User: What is the target?

Advisor: It is aspartate 1-decarboxylase from Rhodospirillales, possibly just one domain of it.

User: The target sequence is: MIMRSVMAVKLHGLCVTRCELLYSGSITLPPPIMESAQLSYGDMVSIYNFNNGARYDTYVIEGSDDKTIGINGPSARLCYKGDRIVVAQYVVTDEKINPRVLFFDDQNREVEFESVF

The starting binder, a nanobody, is: QVQLQESGGGLVAAGGSLRLSCAASGNTDDILMYGWYRQAPGKERELVASIVGGTNTNYADSVKGRFTISRDNAKNTVYLAMASLKPEDTAVYYCAAGVGPPIPGLPLRESDFDYWGQGTQVTVSS

The predicted pose of the binder on its target:
């Protein structure tokens, strides 16, 4: 049995709306986006920044509104408000899985792949 | 700065219900979480209900199934619906609000809340 790290979730093109250096390290995501992605409070995720190429890991905090994408803690040094990011979750499994891939516009609304910038 | 104002307290018979409200004003866009604390005479203040984000709720064992916390962001208001009230629920109830994310898996502490209301009295008669 060979366990492999496999991408289970990809949120493509989220637009950062808030960076808070002195908060506990995390990413704040809107509850509707978490529900569509099947991401849970506290899940580990990887973040890739389109604008500067930064890559780092953190965990998810459930936001209080439908629009805030918050980069909290030391990772705020790796982003600016308005940057576009990928949020990915990897799982370790021996099974073939179909990833859940969601695409977003610059207002953080879910869009079809054909509409991706 | 955020100001919190509780309302809805009062005298109620055992087995009765009350709904507390806490109106938030000021720079409320950054509020991530709310908590309801209570303090009975001679006792330490205790967290009875919290909501982190939009939906992540938690309750003290003594109030589970009887109390429900909810928030209405359009009104910048948090509620505590209290049912099946007991004389042991008699206390001053405080609304608290926090802006920074808590650490998942750890209990919330009073220091996690940045703003506090002045409290509203709930008295449950036997």
């Amino acid at each position: 049995m060979i366990m492999r790290s496999v991408m289970a979730v990809k949120l493509h093109g989220l637009c950062v709306t808030r960076c808070e250096l002195l908060y506990s390290g995390s990413i704040t995501l809107p509850p509707p986006i978490m529900e569509s992605a099947q991401l849970s409070y506290g899940d580990m995720v990887s973040i890739y920044n389109f604008n500067n190429g930064a890559r780092y890991d953190t965990y998810v905090i459930e936001g209080s509104d439908d629009k805030t994408i918050g980069i909290n803690g030391p990772s705020a040094r790796l982003c600016y408000k308005g940057d576009r990011i990928v949020v990915a979750q990897y799982v370790v499994t021996d099974e073939k899985i179909n990833p859940r891939v969601l695409f977003f516009d610059d207002q953080n609304r879910e869009v079809e792949f054909e509409s991706v910038f | 700065q955020v100001q919190l104002q509780e309302s809805g307290g009062g005298l109620v018979a055992a087995g009765g219900s009350l709904r507390l409200s806490c109106a938030a004003s000021g720079n409320t866009d950054d509020i991530l979480m709310y908590g309801w604390y209570r303090q009975a005479p001679g006792k330490e203040r205790e967290l009875v209900a919290s909501i982190v984000g939009g939906t992540n709720t938690n309750y003290a064992d003594s109030v589970k199934g009887r109390f429900t916390i909810s928030r209405d962001n359009a009104k910048n208001t948090v509620y505590l619906a209290m049912a099946s009230l007991k004389p042991e629920d008699t206390a001053v109830y405080y609304c608290a609000a926090g802006v920074g994310p808590p650490i998942p898996g750890l209990p919330l502490r009073e220091s996690d809340f940045d703003y506090w209301g002045q409290g509203t009295q709930v008295t449950v008669s036997s």

Where does it sit?

Advisor: Numbering each chain sequentially, it covers the target's Tyr59–Glu62 strand and the following loop, along with Arg18, Tyr23 and Tyr41. All structures and outcomes here are computed, not measured. Each variant is compared with the reference, the best design so far.

User: CDR3's Ile103 grazes target Ser24 and Tyr59. Which way does predicted affinity move with I103Y?

Advisor: Sharply downward. No reliable pose emerges, perhaps because the aromatic ring is too bulky.

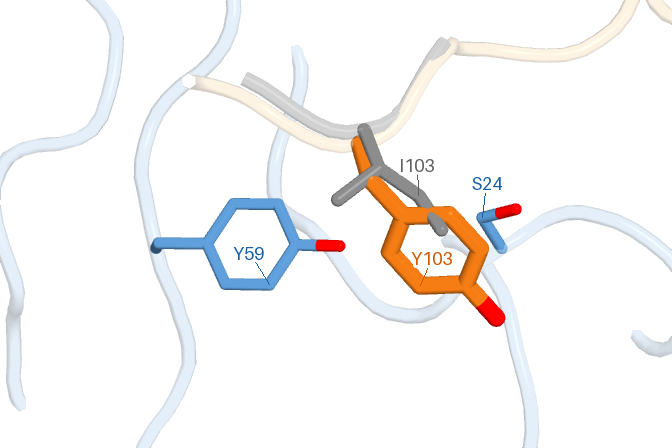
I103Y near target Ser24 and Tyr59, with the old side chain gray, the new one orange and target residues blue. Here and below, any dashes link polar atoms that lie close in one sampled model; the discussion ignores those that don't recur across predictions.

User: CDR1's Asp30 forms a salt bridge with target Arg18, and CDR3's Gly100 brushes target Tyr23. True or false: D30E/G100R changes predicted binding very little.

Advisor: True, so the reference stays. Arg100 packs against Tyr23, but Glu30 finds no steady partner, and binder Pro104 loses target Gly42. Gains and losses may cancel.

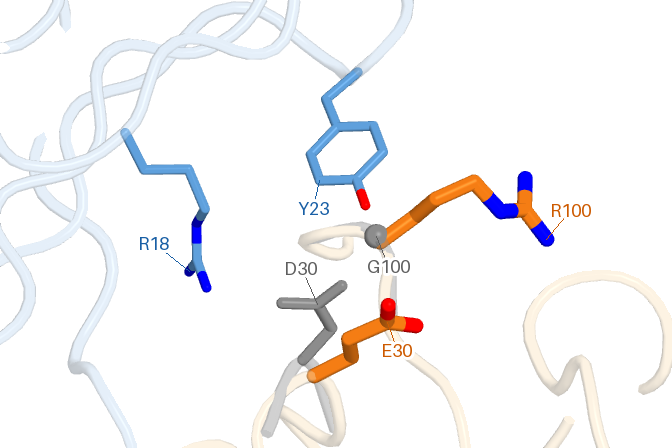
D30E/G100R with target Arg18 and Tyr23.

User: CDR2's Gly53 lightly touches target Glu62, Gly63 and Ser64. Is G53V expected to increase affinity?

Advisor: No; a large decrease is expected, with no dependable pose. There may be no room for a side chain.

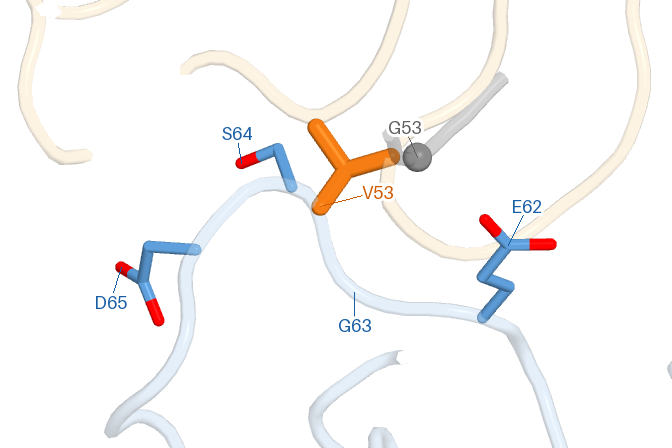
G53V laid onto the earlier pose, beside target Glu62 through Asp65.

User: CDR1's Leu32 rests on target Gly63, and binder Gly100 skims target Tyr23. Where does L32V/G100F take predicted affinity?

Advisor: Far down, leaving the pose uncertain. Valine may fall short or phenylalanine may crowd the site; the effects cannot be separated.

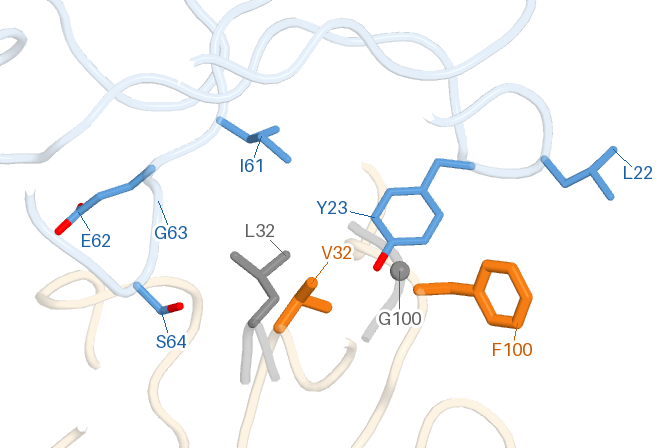
L32V/G100F with target Tyr23, Ile61 and Gly63.

User: CDR3's Pro102 only grazes target Tyr41 and Ile61. True or false: P102G hardly alters predicted binding.

Advisor: False; it deteriorates greatly, and no convincing pose remains. Such light contacts explain little, but proline's rigidity may shape the loop.

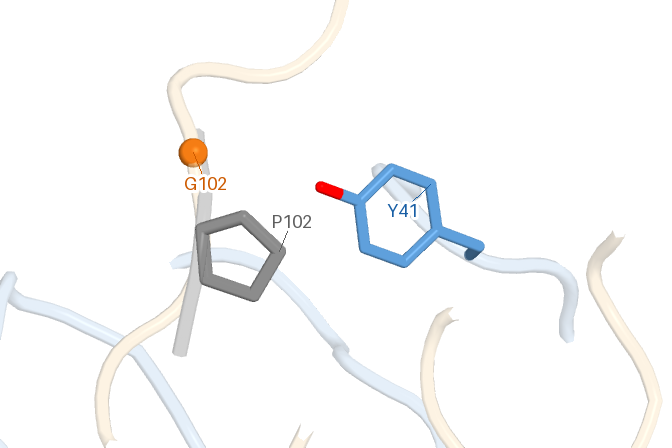
P102G near target Tyr41.

User: Binder Pro101 packs against target Tyr23 and Ile61, while binder Gly100 brushes Tyr23. Should G100H/P101L raise predicted affinity?

Advisor: No; a steep fall is expected, without a reliable pose. Losing the proline's fit could be responsible, though histidine may contribute.

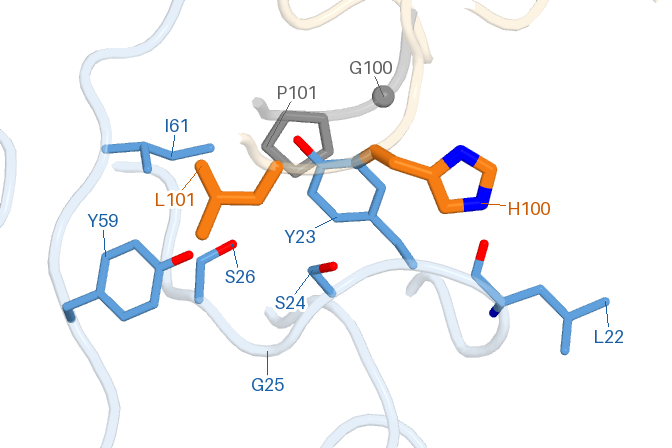
G100H/P101L with target Tyr23, Tyr59 and Ile61.

User: CDR2's Gly54 hydrogen-bonds through its backbone to target Glu62 and the Gly63 backbone. Which direction does predicted affinity take with G54R?

Advisor: Upward, making this the reference. Arg54 keeps both bonds, packs against target Pro31, hydrogen-bonds to the Ser64 backbone and forms a salt bridge with Asp66. Binder Asn56 also gains a backbone bond to Glu62. A long, positive side chain seems well suited to this acidic loop.

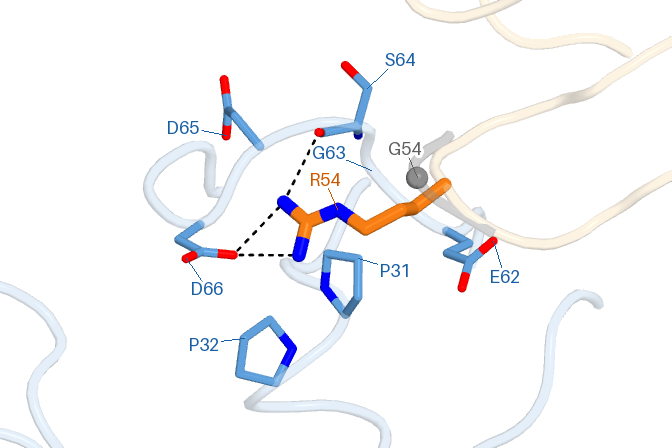
G54R with target Pro31, Glu62, Gly63, Ser64 and Asp66.

User: Binder Asp30 now only grazes target Arg18, as binder Gly100 does target Tyr23. True or false: D30N/G100R leaves predicted binding much the same.

Advisor: False; it improves, and both edits join the reference. Arg100 packs against Tyr23, while Asn30 touches Arg18 lightly. The added packing may help, but G100R brought no net gain alongside D30E, so neither edit can take sole credit.

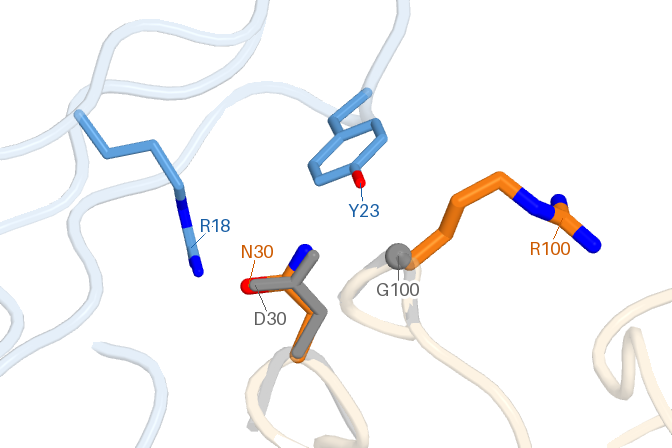
D30N/G100R with target Arg18 and Tyr23.

User: CDR3's Val99 skims target Tyr23, and binder Pro101 sits against target Tyr23, Ile61 and Asn72. Is V99L/P101D expected to increase affinity?

Advisor: No; a large drop is expected, with no trustworthy pose. A charge probably suits this largely nonpolar patch poorly, although Leu99 could share the blame.

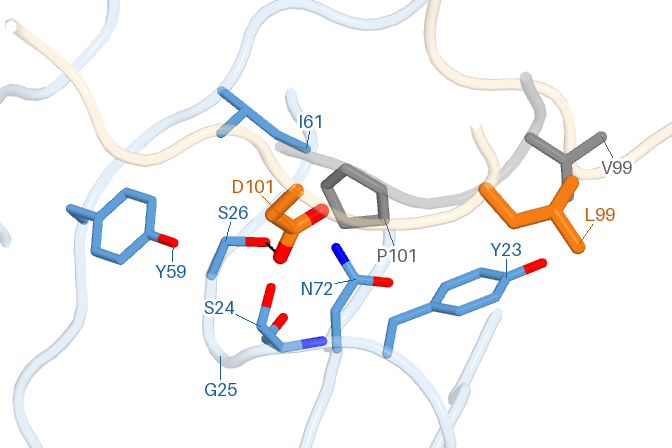
V99L/P101D with target Tyr23, Ile61 and Asn72.

User: Binder Arg54 engages target Pro31, Glu62 through Ser64, and Asp66. Binder Pro102 brushes target Tyr41, Tyr59 and Ile61. Which way does R54D/P102A move predicted affinity?

Advisor: Steeply downward, and no pose is secure. Aspartate could be repelled by Glu62 and Asp66, and alanine could loosen CDR3.

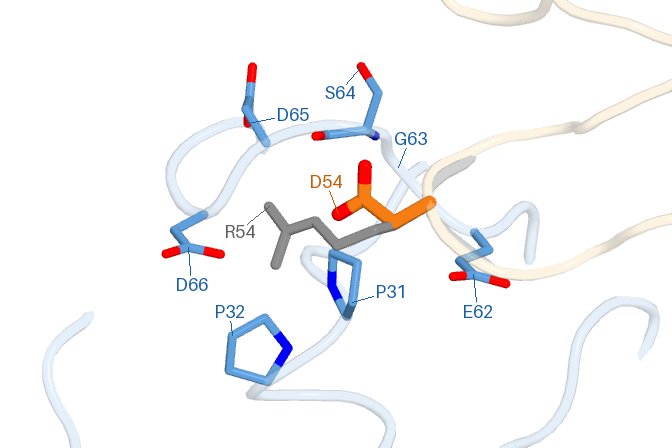
R54D laid onto the earlier pose, near target Pro31, Glu62 and Asp66.

User: Binder Asn30 grazes target Arg18, and binder Arg54 has those same contacts. True or false: N30E/R54N matters little to predicted binding.

Advisor: False; it deteriorates badly. Glu30 has no steady contact, Asn54 merely brushes target Pro31 and Glu62 through Ser64, and binder Leu32 loses its packing against target Ile61. Losing the arginine's bonds is a plausible cause, though untested alone.

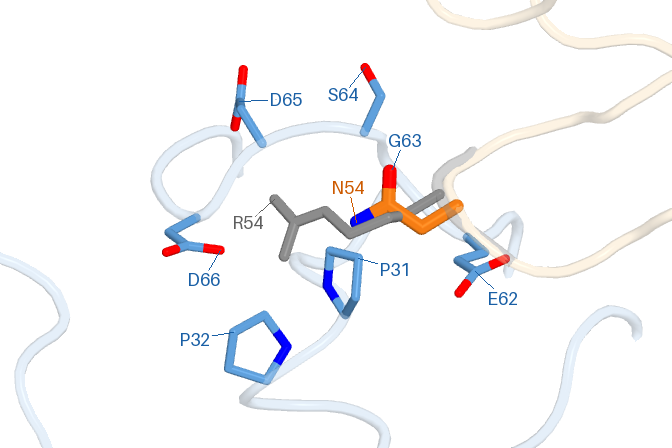
N30E/R54N, showing only R54N, with target Pro31 and Glu62 through Asp66.

User: CDR2's Thr55 hydrogen-bonds to target Glu62 through both backbone and side chain. Should T55E increase predicted affinity?

Advisor: No; a decrease is expected. Glu55 keeps only the backbone bond, and binder Arg54 loses its hydrogen bonds to target Glu62 and Ser64. Replacing a hydroxyl donor with a negative charge probably repels Glu62.

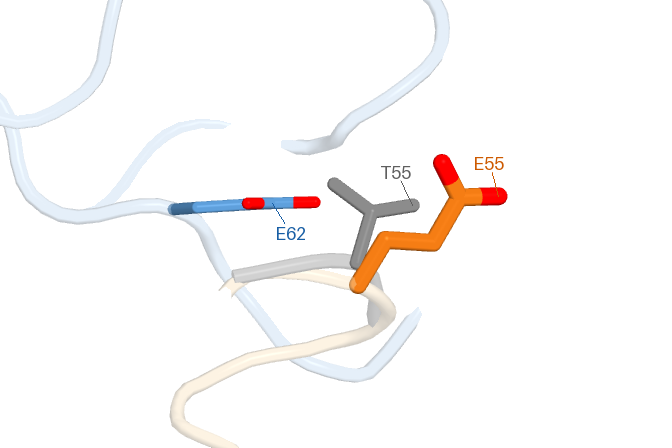
T55E with target Glu62.

User: Binder Gly53 still skims target Glu62 through Ser64. Where does predicted affinity go with G53S?

Advisor: Far downward, with no credible pose. Since even serine fares like valine, the position probably needs glycine's small size or backbone freedom.

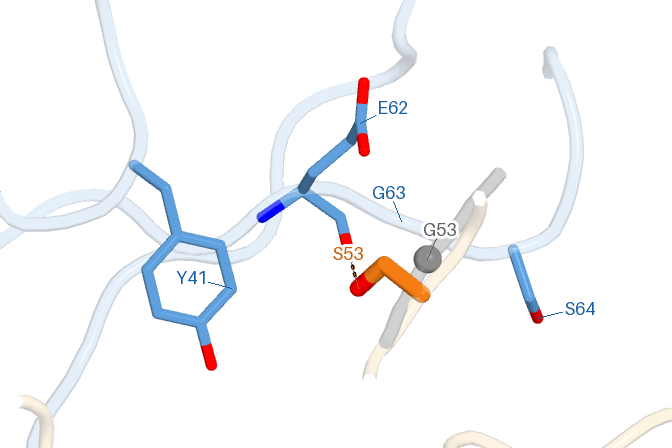
G53S with target Tyr41, Glu62, Gly63 and Ser64.

User: CDR2's Asn56 packs against target Tyr41 and bonds through its backbone to target Glu62. True or false: N56Q changes predicted binding very little.

Advisor: False; it improves, giving a new reference. Gln56 packs against both residues and hydrogen-bonds to Glu62 through its side chain. The extra methylene likely brings the amide within reach.

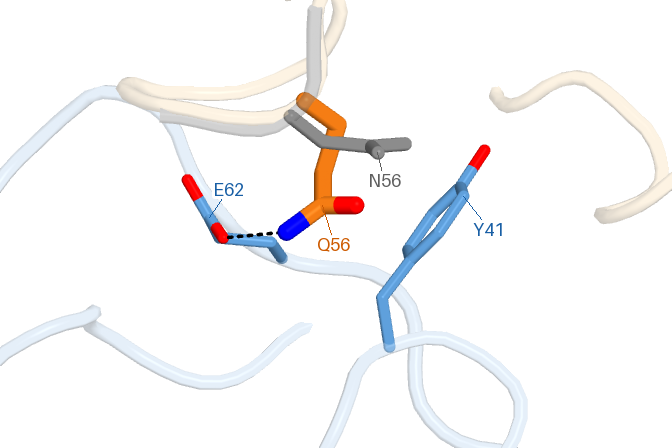
N56Q with target Tyr41 and Glu62.

User: Binder Ile103 lightly touches target Ser24 and Tyr59. Is I103M expected to raise affinity?

Advisor: No; a large decrease is expected. Met103 grazes the same residues, so contacts do not explain it. Given the tyrosine result too, isoleucine's compact, branched shape may support the loop.

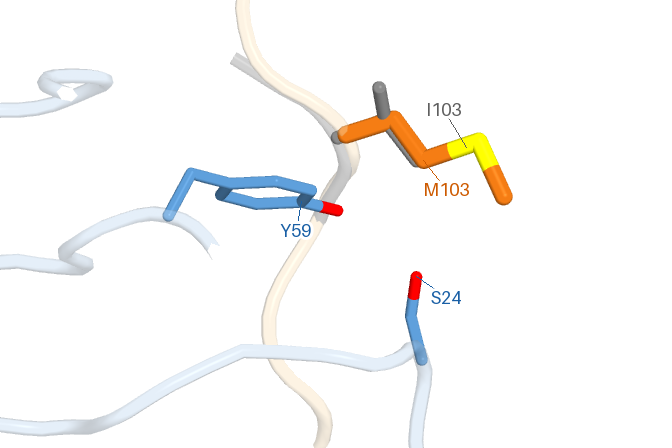
I103M with target Ser24 and Tyr59.

User: Binder Leu32 packs against target Ile61 and Gly63. Which direction does predicted affinity move with L32R?

Advisor: Sharply down, and the pose becomes unreliable. A long, charged side chain probably fits this nonpolar contact poorly.

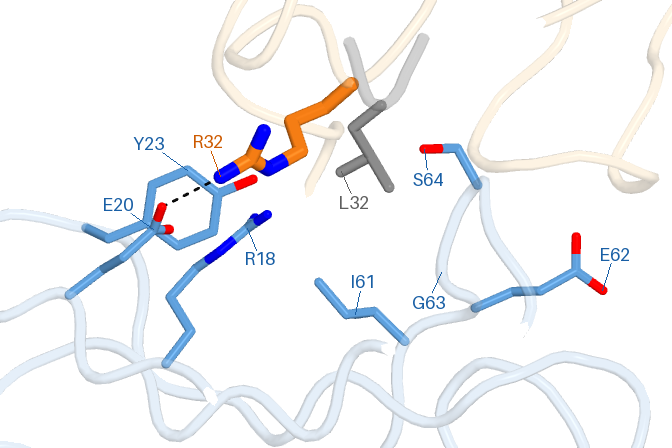
L32R with target Arg18, Ile61 and Gly63.

User: Binder Thr55 makes two hydrogen bonds to target Glu62 and now packs against it too. True or false: T55S barely changes predicted binding.

Advisor: True, and the reference keeps threonine. Ser55 loses the packing but retains both bonds, suggesting that the hydroxyl matters more than the methyl.

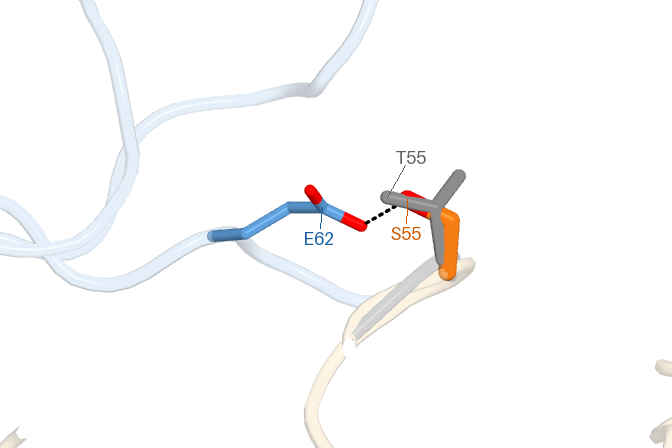
T55S with target Glu62.

User: Which design is best overall?

Advisor: The one carrying D30N/G54R/N56Q/G100R. It is predicted to bind far better than the start, with a confidently modelled interface in which binder Asn30 hydrogen-bonds to target Arg18.

Its sequence is: QVQLQESGGGLVAAGGSLRLSCAASGNTDNILMYGWYRQAPGKERELVASIVGRTQTNYADSVKGRFTISRDNAKNTVYLAMASLKPEDTAVYYCAAGVRPPIPGLPLRESDFDYWGQGTQVTVSS

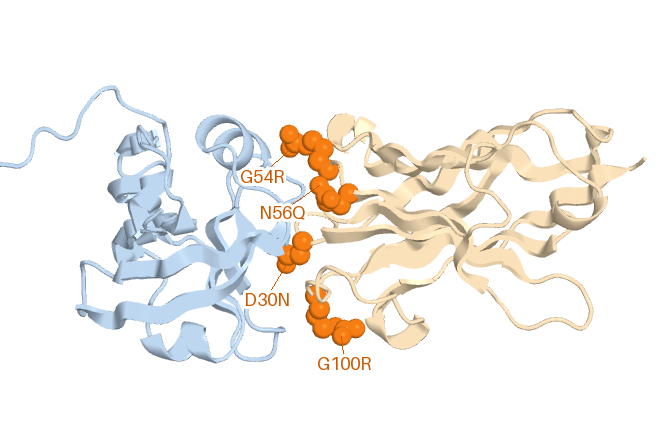
The final complex, with the target pale blue, the binder pale orange and side chains that differ from the start as orange spheres.

User: What does this target want from a binder?

Advisor: Around the target's acidic Glu62–Asp66 stretch, the predictions favor hydrogen-bond donors and positive charge in CDR2: arginine at 54, a small hydroxyl side chain at 55 and glutamine at 56, with glycine kept at 53. Binder Ile31 and Asn73 add hydrogen bonds to target Ser64.

Against target Tyr23, Tyr41, Tyr59 and Ile61, they favor close packing, supplied by binder Leu32, Val52, Pro101 and Pro104, with Pro102 and Ile103 apparently shaping CDR3. Asn30 and Arg100 are favored as a pair.

The predictions argue against acidic residues facing Glu62 or Asp66, charge at binder positions 32 or 101, any side chain at 53, and replacing residues 101 through 103, even where they scarcely contact the target.